# Mutations in a minibinder against a DUF1491 family protein

The target is a DUF1491 family protein from Pseudomonadota.

Target sequence: MSVLKTKFWVDALIRRAELGLASVYVIRRGDEDAGSVLVKVVVDRSLAQLYVPARDDQGERVWSRRAETDEASLDAWCHKRADQDPDLWVIEIEDRHGRHFLTEPVELPGPG

Starting binder sequence: SSEEEAIRVFAEILGLTPEDIRDLMEDYGLSAKEFVENFLEMYKQFGFPSEDIEKLEDVAIKILSSPN

Predicted structure:
Amino acid sequence: MSVLKTKFWVDALIRRAELGLASVYVIRRGDEDAGSVLVKVVVDRSLAQLYVPARDDQGERVWSRRAETDEASLDAWCHKRADQDPDLWVIEIEDRHGRHFLTEPVELPGPG
Amino acid sequence: SSEEEAIRVFAEILGLTPEDIRDLMEDYGLSAKEFVENFLEMYKQFGFPSEDIEKLEDVAIKILSSPN
């Protein structure tokens, strides 16, 4: 039986966050083999961060952090993206230190 | 053993413990060979650099050569 690629990646993220004593929730389950993933980190009631798939200048996959920091705006962005992509996963990490637990490169939001 | 070395390498890449890797193998019902093959495909999907793929292939060769 082959491993379901996205589900396995999500399972690894969850275990990694739990090792770091963060709380993790699957807000939206997407396609287990090839689904894309959004990772929202909730720091507290006033600060959240959203990590979305992107490509760097070399075409390599990276995580891009959205510039918005209020959870309502980030949730609206997630809902809009989910309307466009039924295979999308949304994972929420709750960590007061703001850790994302991603193992791939992360780029800060670029200038507009 | 080659299997134990491979599990340690995967744990480091994924930021997990060797026990977590063994648990994942059991949860998915995968032999060590099947795990390596499927991990390489997942790795390519999520954008690890190509040099990491070569390192993983070396580990895969060792586990395929394992008597167990």
């Amino acid at each position: 039986m082959s491993v379901l690629k996205t589900k396995f990646w999500v399972d690894a993220l969850i275990r990694r966050a739990e090792l770091g004593l963060a709380s993790v929730y699957v807000i939206r389950r997407g396609d287990e083999d090839a689904g894309s993933v959004l990772v929202k980190v909730v720091v507290d009631r006033s600060l959240a961060q959203l990590y979305v798939p992107a490509r760097d200048d070399q075409g390599e996959r990276v995580w891009s952090r959205r510039a918005e920091t209020d959870e309502a705006s980030l949730d609206a962005w997630c809902h809009k993206r989910a309307d466009q992509d039924p295979d999308l996963w949304v994972i929420e990490i709750e960590d007061r230190h703001g850790r994302h637990f991603l193992t791939e490169p992360v780029e800060l939001p670029g200038p507009g | 053993s080659s299997e134990e070395e491979a599990i340690r390498v995967f744990a480091e890449i994924l930021g997990l413990t060797p026990e977590d890797i063994r648990d994942l193998m059991e949860d998915y019902g995968l032999s060590a060979k099947e795990f390596v093959e499927n991990f390489l495909e997942m790795y390519k999907q999520f954008g690890f650099p190509s040099e990491d793929i070569e390192k993983l292939e070396d580990v895969a060769i060792k586990i395929l050569s394992s008597p167990n």

All structures and binding effects described here are computed predictions, and confirming them would take experiments.

Round 1. The binder mutation F35Y makes predicted affinity fall sharply. In the starting design, F35 on helix 3 rests against target F8, whereas the variant cannot be placed on the target with confidence. The only addition is a hydroxyl, which suggests that this site has no room or no partner for a polar group. The starting design remains the baseline.

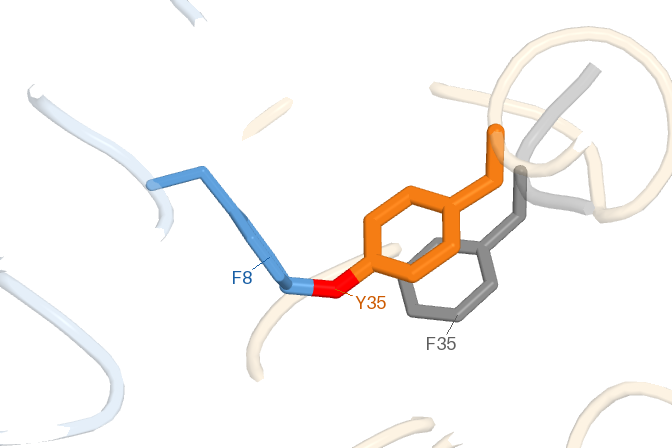
F35Y beside target F8, with the old side chain in gray, the new one in orange and the target in blue. Here and below, any dashes link polar atoms that lie close in one sampled model; the text goes by what most predictions agree on, which may be fewer bonds.

Round 2. F48A gives a predicted gain and enters the baseline. The loop phenylalanine only grazes target T103 and E104, and alanine makes no lasting contact. Binder F39 also loses its contact with target F8. Removing a bulky, poorly engaged ring may help the loop settle, but no new contact explains the gain.

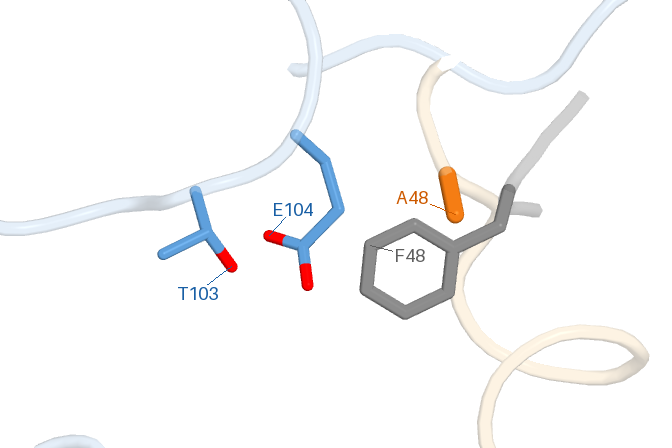
F48A with target T103 and E104.

Round 3. For G15D, D20Q and F46N together, the predicted effect is strongly negative, and none is kept. No reliable binding mode emerges. In the baseline, loop residue G15 skims target R16 and L19, D20 on helix 2 forms a salt bridge with target R15, and F46 on helix 3 lies against target T6, W9 and V37. Putting a small amide on that largely nonpolar patch is a plausible cause, although F46N is not tested alone.

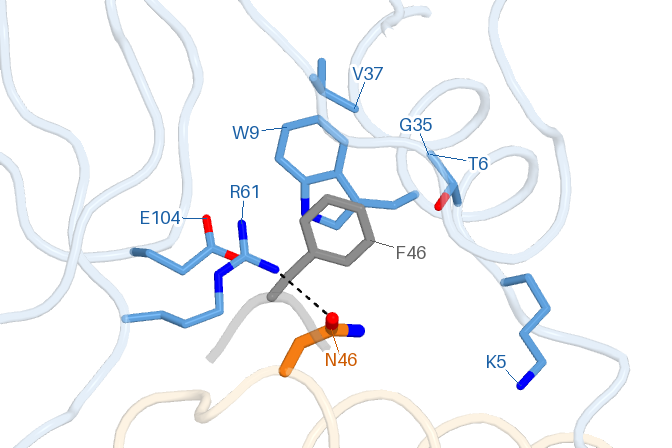
F46N with nearby target residues, including T6, W9 and V37.

Round 4. D23N and L24Y, both on helix 2, lower predicted affinity and are dropped. N23 gives up the salt bridge to target R15. Where L24 touches that arginine, Y24 reaches target F8, D11 and A12 and adds hydrogen bonds to the target backbone. Binder T17, E41 and Q45 each lose an interaction, so accommodating the ring may shift the binder at the expense of other sites.

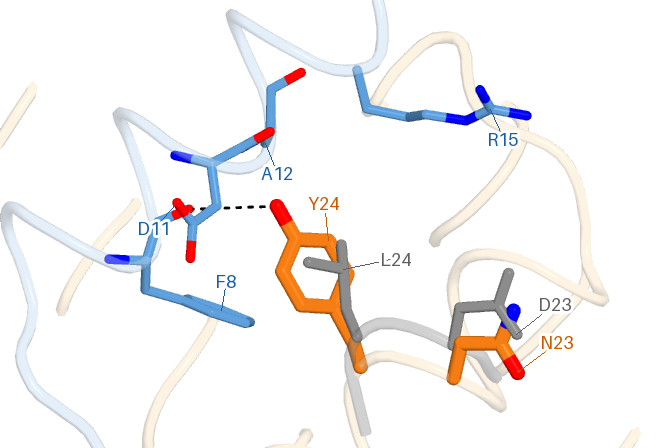
L24Y and D23N with target F8, D11, A12 and R15.

Round 5. N38A and Y43F, on helix 3, leave predicted affinity about the same. A38 keeps the asparagine's contact with target V3 and adds target F8, while neither ring at position 43 steadily engages the target. Binder D20 stops packing against target R15. The baseline is unchanged.

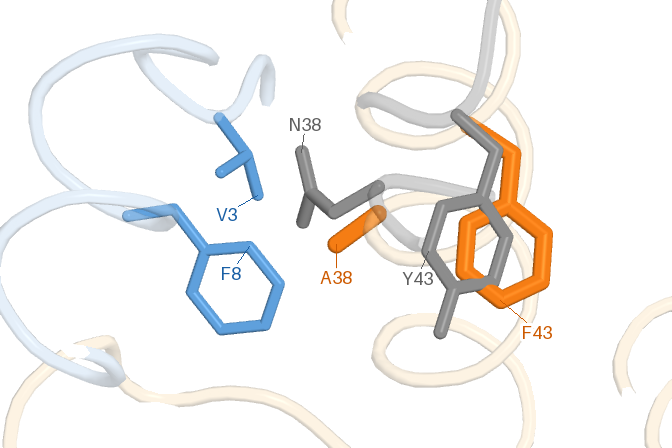
N38A and Y43F with target V3 and F8.

Round 6. With G15A, L24M and M42L, predicted affinity rises, and all three are carried forward. A15 rests on target R16, which glycine only brushes. M24 retains target R15 and extends to target F8, D11 and A12, perhaps because a flexible chain fits where the rigid tyrosine of round 4 does not. On helix 3, L42 keeps target F8 and trades target W9 for K5. Binder Y28, F39 and Y43 gain packing, while E41 loses a contact and Q45 loses hydrogen bonds. No single mutation can be credited.

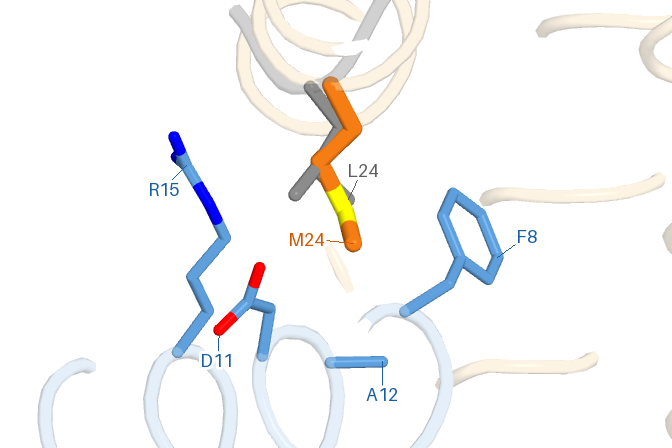
L24M with target F8, D11, A12 and R15.

Round 7. N38A paired with F39L has a positive predicted effect, and both join the baseline. A38 again touches target F8 as well as V3, while its helix 3 neighbor L39 largely withdraws from target F8. Binder Q45 regains its hydrogen bond to target T6, and Y28 shifts from target L4 to V3. Because N38A brings no gain in round 5, the benefit may come from F39L or from the combination in this newer background.

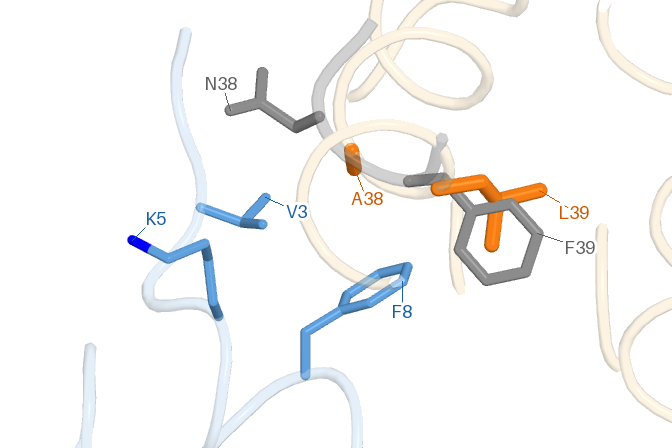
N38A and F39L with target V3, K5 and F8.

Round 8. Q45K is predicted to be neutral and is not adopted. On helix 3, Q45 hydrogen-bonds to target T6, to the backbone of target G35 and, through its own backbone, to target R61. Lysine instead bonds to the backbone of target A34 and G35. One polar arrangement apparently substitutes for the other.

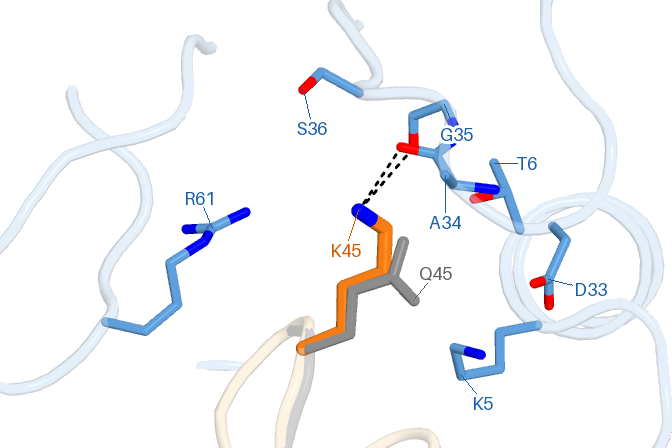
Q45K with surrounding target residues, including T6, A34, G35 and R61.

Round 9. D23Q, L30Q and E34Q produce a large predicted loss, so the baseline stands. Positions 23 and 34 have little or no target contact before or after. In the loop following helix 2, Q30 keeps the leucine's contact with target V3 and adds a hydrogen bond to the backbone of target M1. Although binder E41 gains a salt bridge to target K5, M24 and D27 lose their interactions with target R15. A polar residue at position 30 may displace helix 2, but its effect is not isolated.

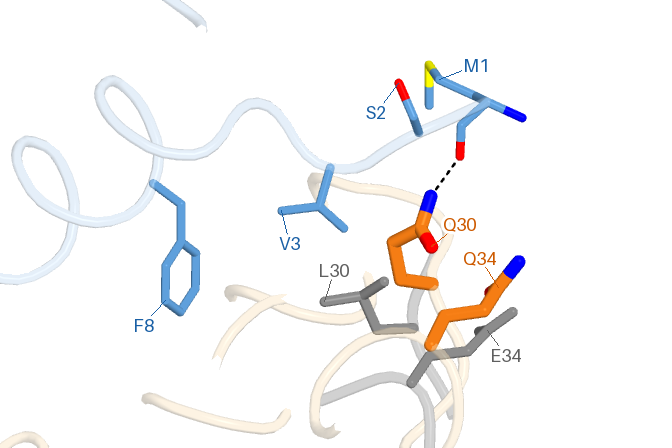
L30Q and E34Q with target M1, S2, V3 and F8.

Round 10. P49T and D52N raise predicted affinity and are both retained. Loop residue T49 sits against target P105, whereas proline only skims target T103 and P105. On helix 4, N52 lightly touches target T103, where aspartate has no stable contact. Closer loop packing or less negative charge near target E104 could each contribute.

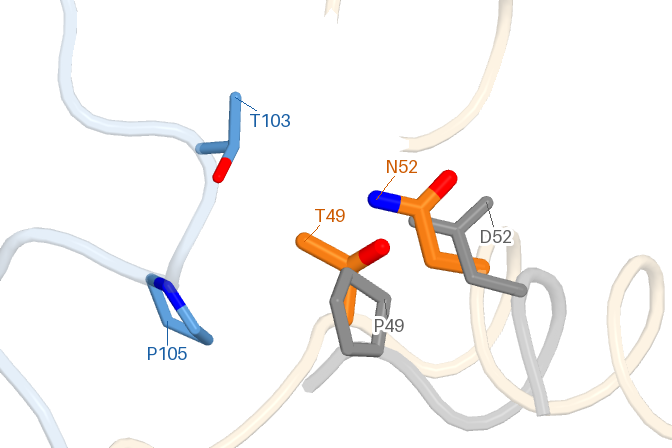
P49T and D52N with target T103 and P105.

Round 11. After A38V and F46Y, predicted affinity is essentially unchanged, and neither is kept. V38 adds target M1 to the contacts with target V3 and F8. Y46 stays against target W9 and E104 and hydrogen-bonds to target T6, but leaves target V37. Unlike position 35, this aromatic site seems to accept a hydroxyl, possibly because a partner is within reach.

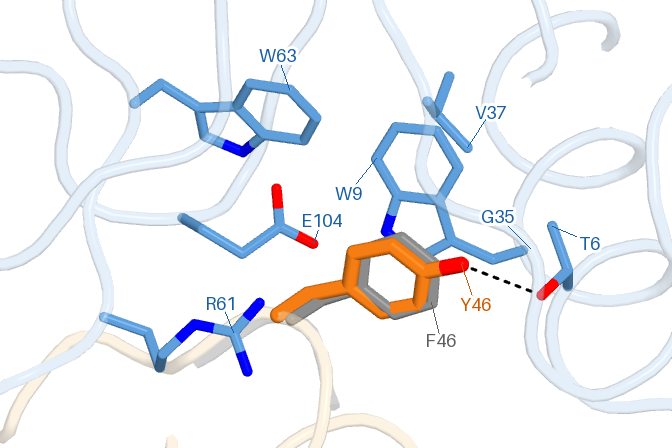
F46Y with neighboring target residues, including T6, W9, V37 and E104.

Round 12. L16W causes a steep fall in predicted affinity and is discarded. The loop leucine lies against target R15 and R16. Tryptophan keeps both and adds packing and a hydrogen bond at target A12, yet binder M24 loses target R15. The large indole may crowd the region around this arginine, at a cost that its extra contacts do not repay.

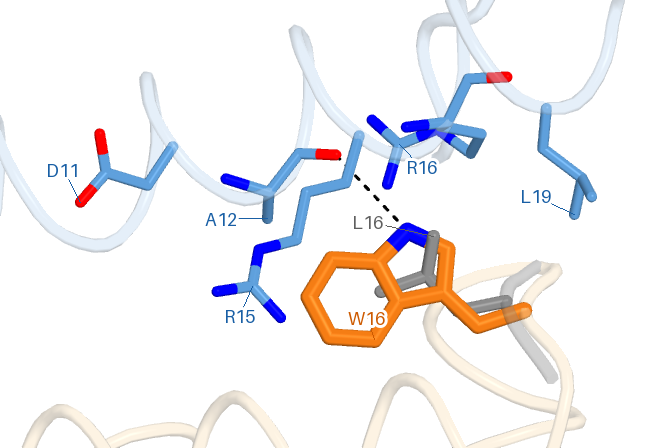
L16W with target D11, A12, R15, R16 and L19.

Round 13. D20S and D23N make little difference to predicted affinity, leaving the baseline in place. Both aspartates form salt bridges with target R15 in the current baseline, and their replacements hardly reach it. Binder A15 and T17 lose contacts as well. These salt bridges appear to contribute little net benefit, perhaps because water competes for the charges and binder D27 still pairs with the arginine.

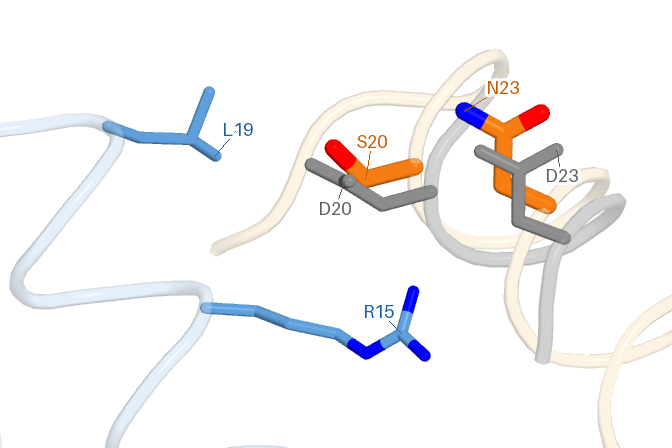
D20S and D23N with target R15 and L19.

Round 14. L30I with A38L yields neither a clear predicted gain nor a loss, and the pair is set aside. L30 touches target V3 and F8, while I30 only brushes the valine. L38 keeps the alanine's contacts with both and reaches target M1. Added packing at one position may offset reduced packing at the other, or both may simply tolerate a different aliphatic residue.

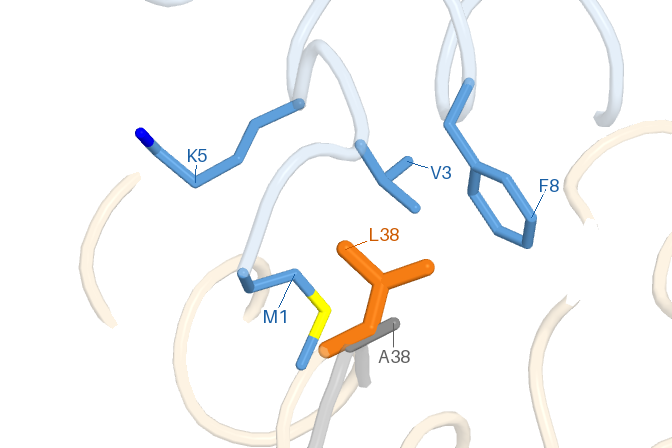
A38L with target M1, V3, K5 and F8.

Round 15. F35A has a strongly negative predicted effect and is not kept. Alanine cannot maintain the ring's contact with target F8. Binder A38 also loses that residue, and Y28 gives up target V3 while gaining hydrogen bonds. Together with round 1, this suggests that position 35 needs both the bulk and the nonpolar character of phenylalanine, possibly to support the binder's own fold as well.

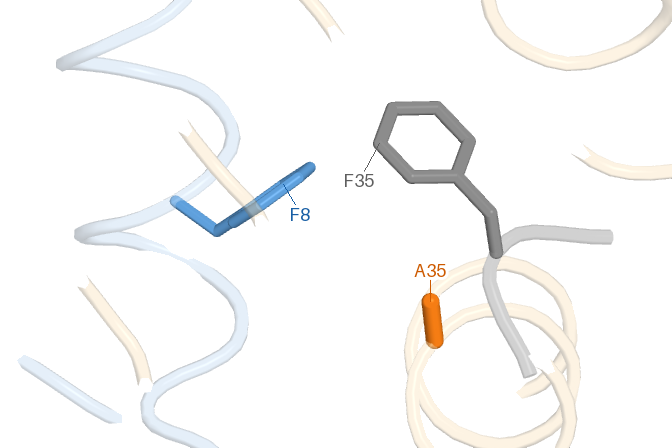
F35A with target F8.

Round 16. When T17I, Q45L and A48M are combined, predicted affinity falls sharply, and the baseline holds. The variant has no dependable modelled position on the target. Beforehand, loop residue T17 contacts target L19, Q45 bonds to target T6, G35 and R61, and A48 grazes target E104 and P105. Losing side-chain hydrogen bonds at 45 or restoring bulk at 48 would each fit earlier rounds, but the three effects cannot be separated.

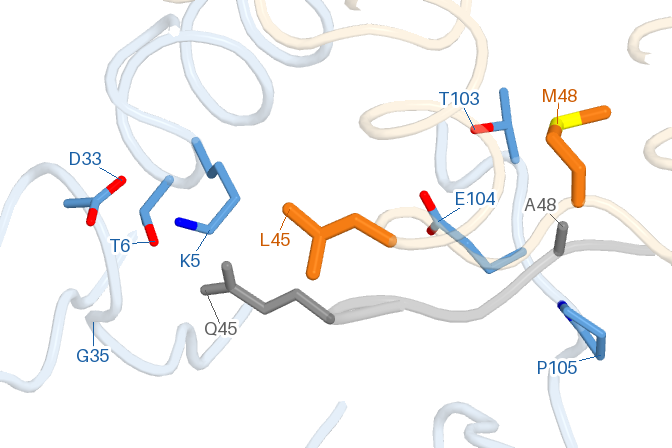
Q45L and A48M, with the variant laid onto the earlier design's pose, near target residues including T6, G35, E104 and P105.

Round 17. S2L, Y43F and Q45K leave predicted affinity roughly level and are not carried forward. Position 2, on helix 1, and position 43 lack steady target contacts in either form. K45 again replaces the glutamine's hydrogen bonds with bonds to the backbone of target A34 and G35, consistent with round 8.

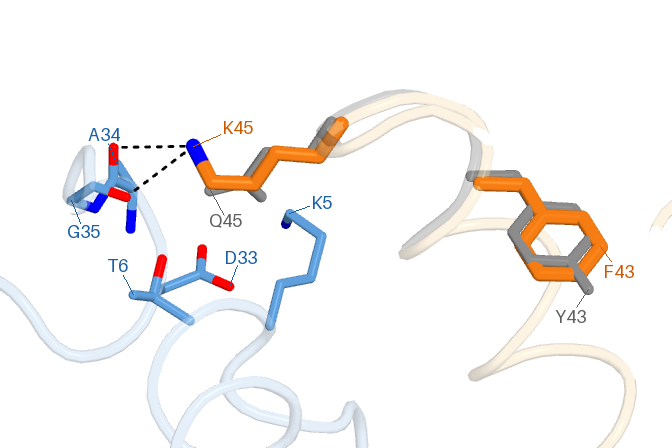
Q45K and Y43F with target K5, T6, D33, A34 and G35.

Round 18. L14I and Y28K bring a predicted loss and are dropped. On helix 1, position 14 keeps its backbone hydrogen bond to target R16. On helix 2, Y28 covers target V3 and F8 and hydrogen-bonds to target D11, whereas K28 merely grazes target L4 and forms no salt bridge with that aspartate. Binder T17 and A38 also lose contacts. Removal of the ring is the likelier cause, though L14I may contribute.

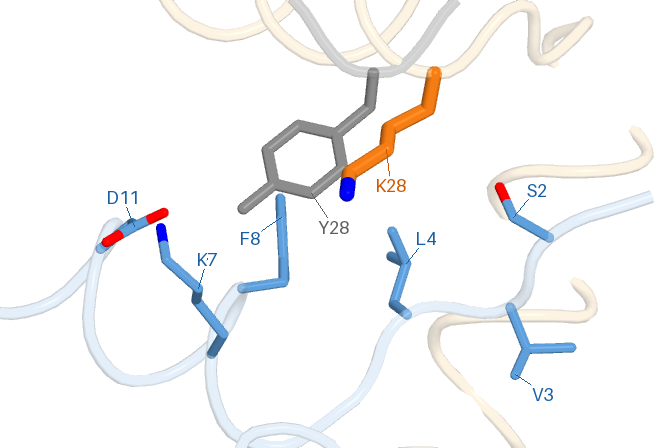
Y28K with nearby target residues, including V3, L4, F8 and D11.

The best design overall is the baseline from round 10, which carries G15A, L24M, N38A, F39L, M42L, F48A, P49T and D52N. It shows a large predicted gain over the start, and its interface is modelled with confidence.

Final binder sequence: SSEEEAIRVFAEILALTPEDIRDMMEDYGLSAKEFVEALLELYKQFGATSENIEKLEDVAIKILSSPN

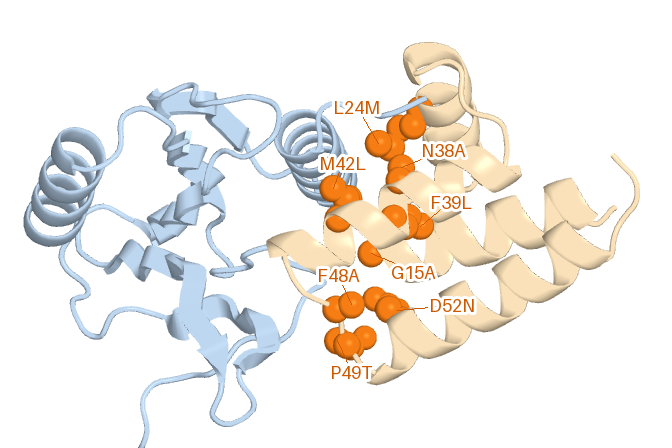
The final complex, with the target in pale blue, the binder in pale orange and side chains that differ from the start as orange spheres.

The predictions favor a closely fitted nonpolar surface around target V3, F8 and W9, supplied by binder M24, Y28, L30, F35, A38, L42 and F46. Position 35 prefers phenylalanine to both tyrosine and alanine. Evidence from combined mutations points to flexible methionine at 24, tyrosine at 28, aliphatic residues at 30 and 38, and an aromatic ring at 46. Near target R15 and R16, leucine is favored at binder position 16, while the salt bridges from binder D20 and D23 appear dispensable. Position 45 suits a long hydrogen-bond donor, either glutamine or lysine, and position 48 suits a small residue.

The predictions argue against tryptophan at 16 and phenylalanine at 48 and, less directly, against tyrosine at 24, leucine at 45 and nonaromatic polar residues at 28, 30 or 46. They favor side chains that fit the available space and preserve the packing around target F8 and R15 over those that merely add contacts.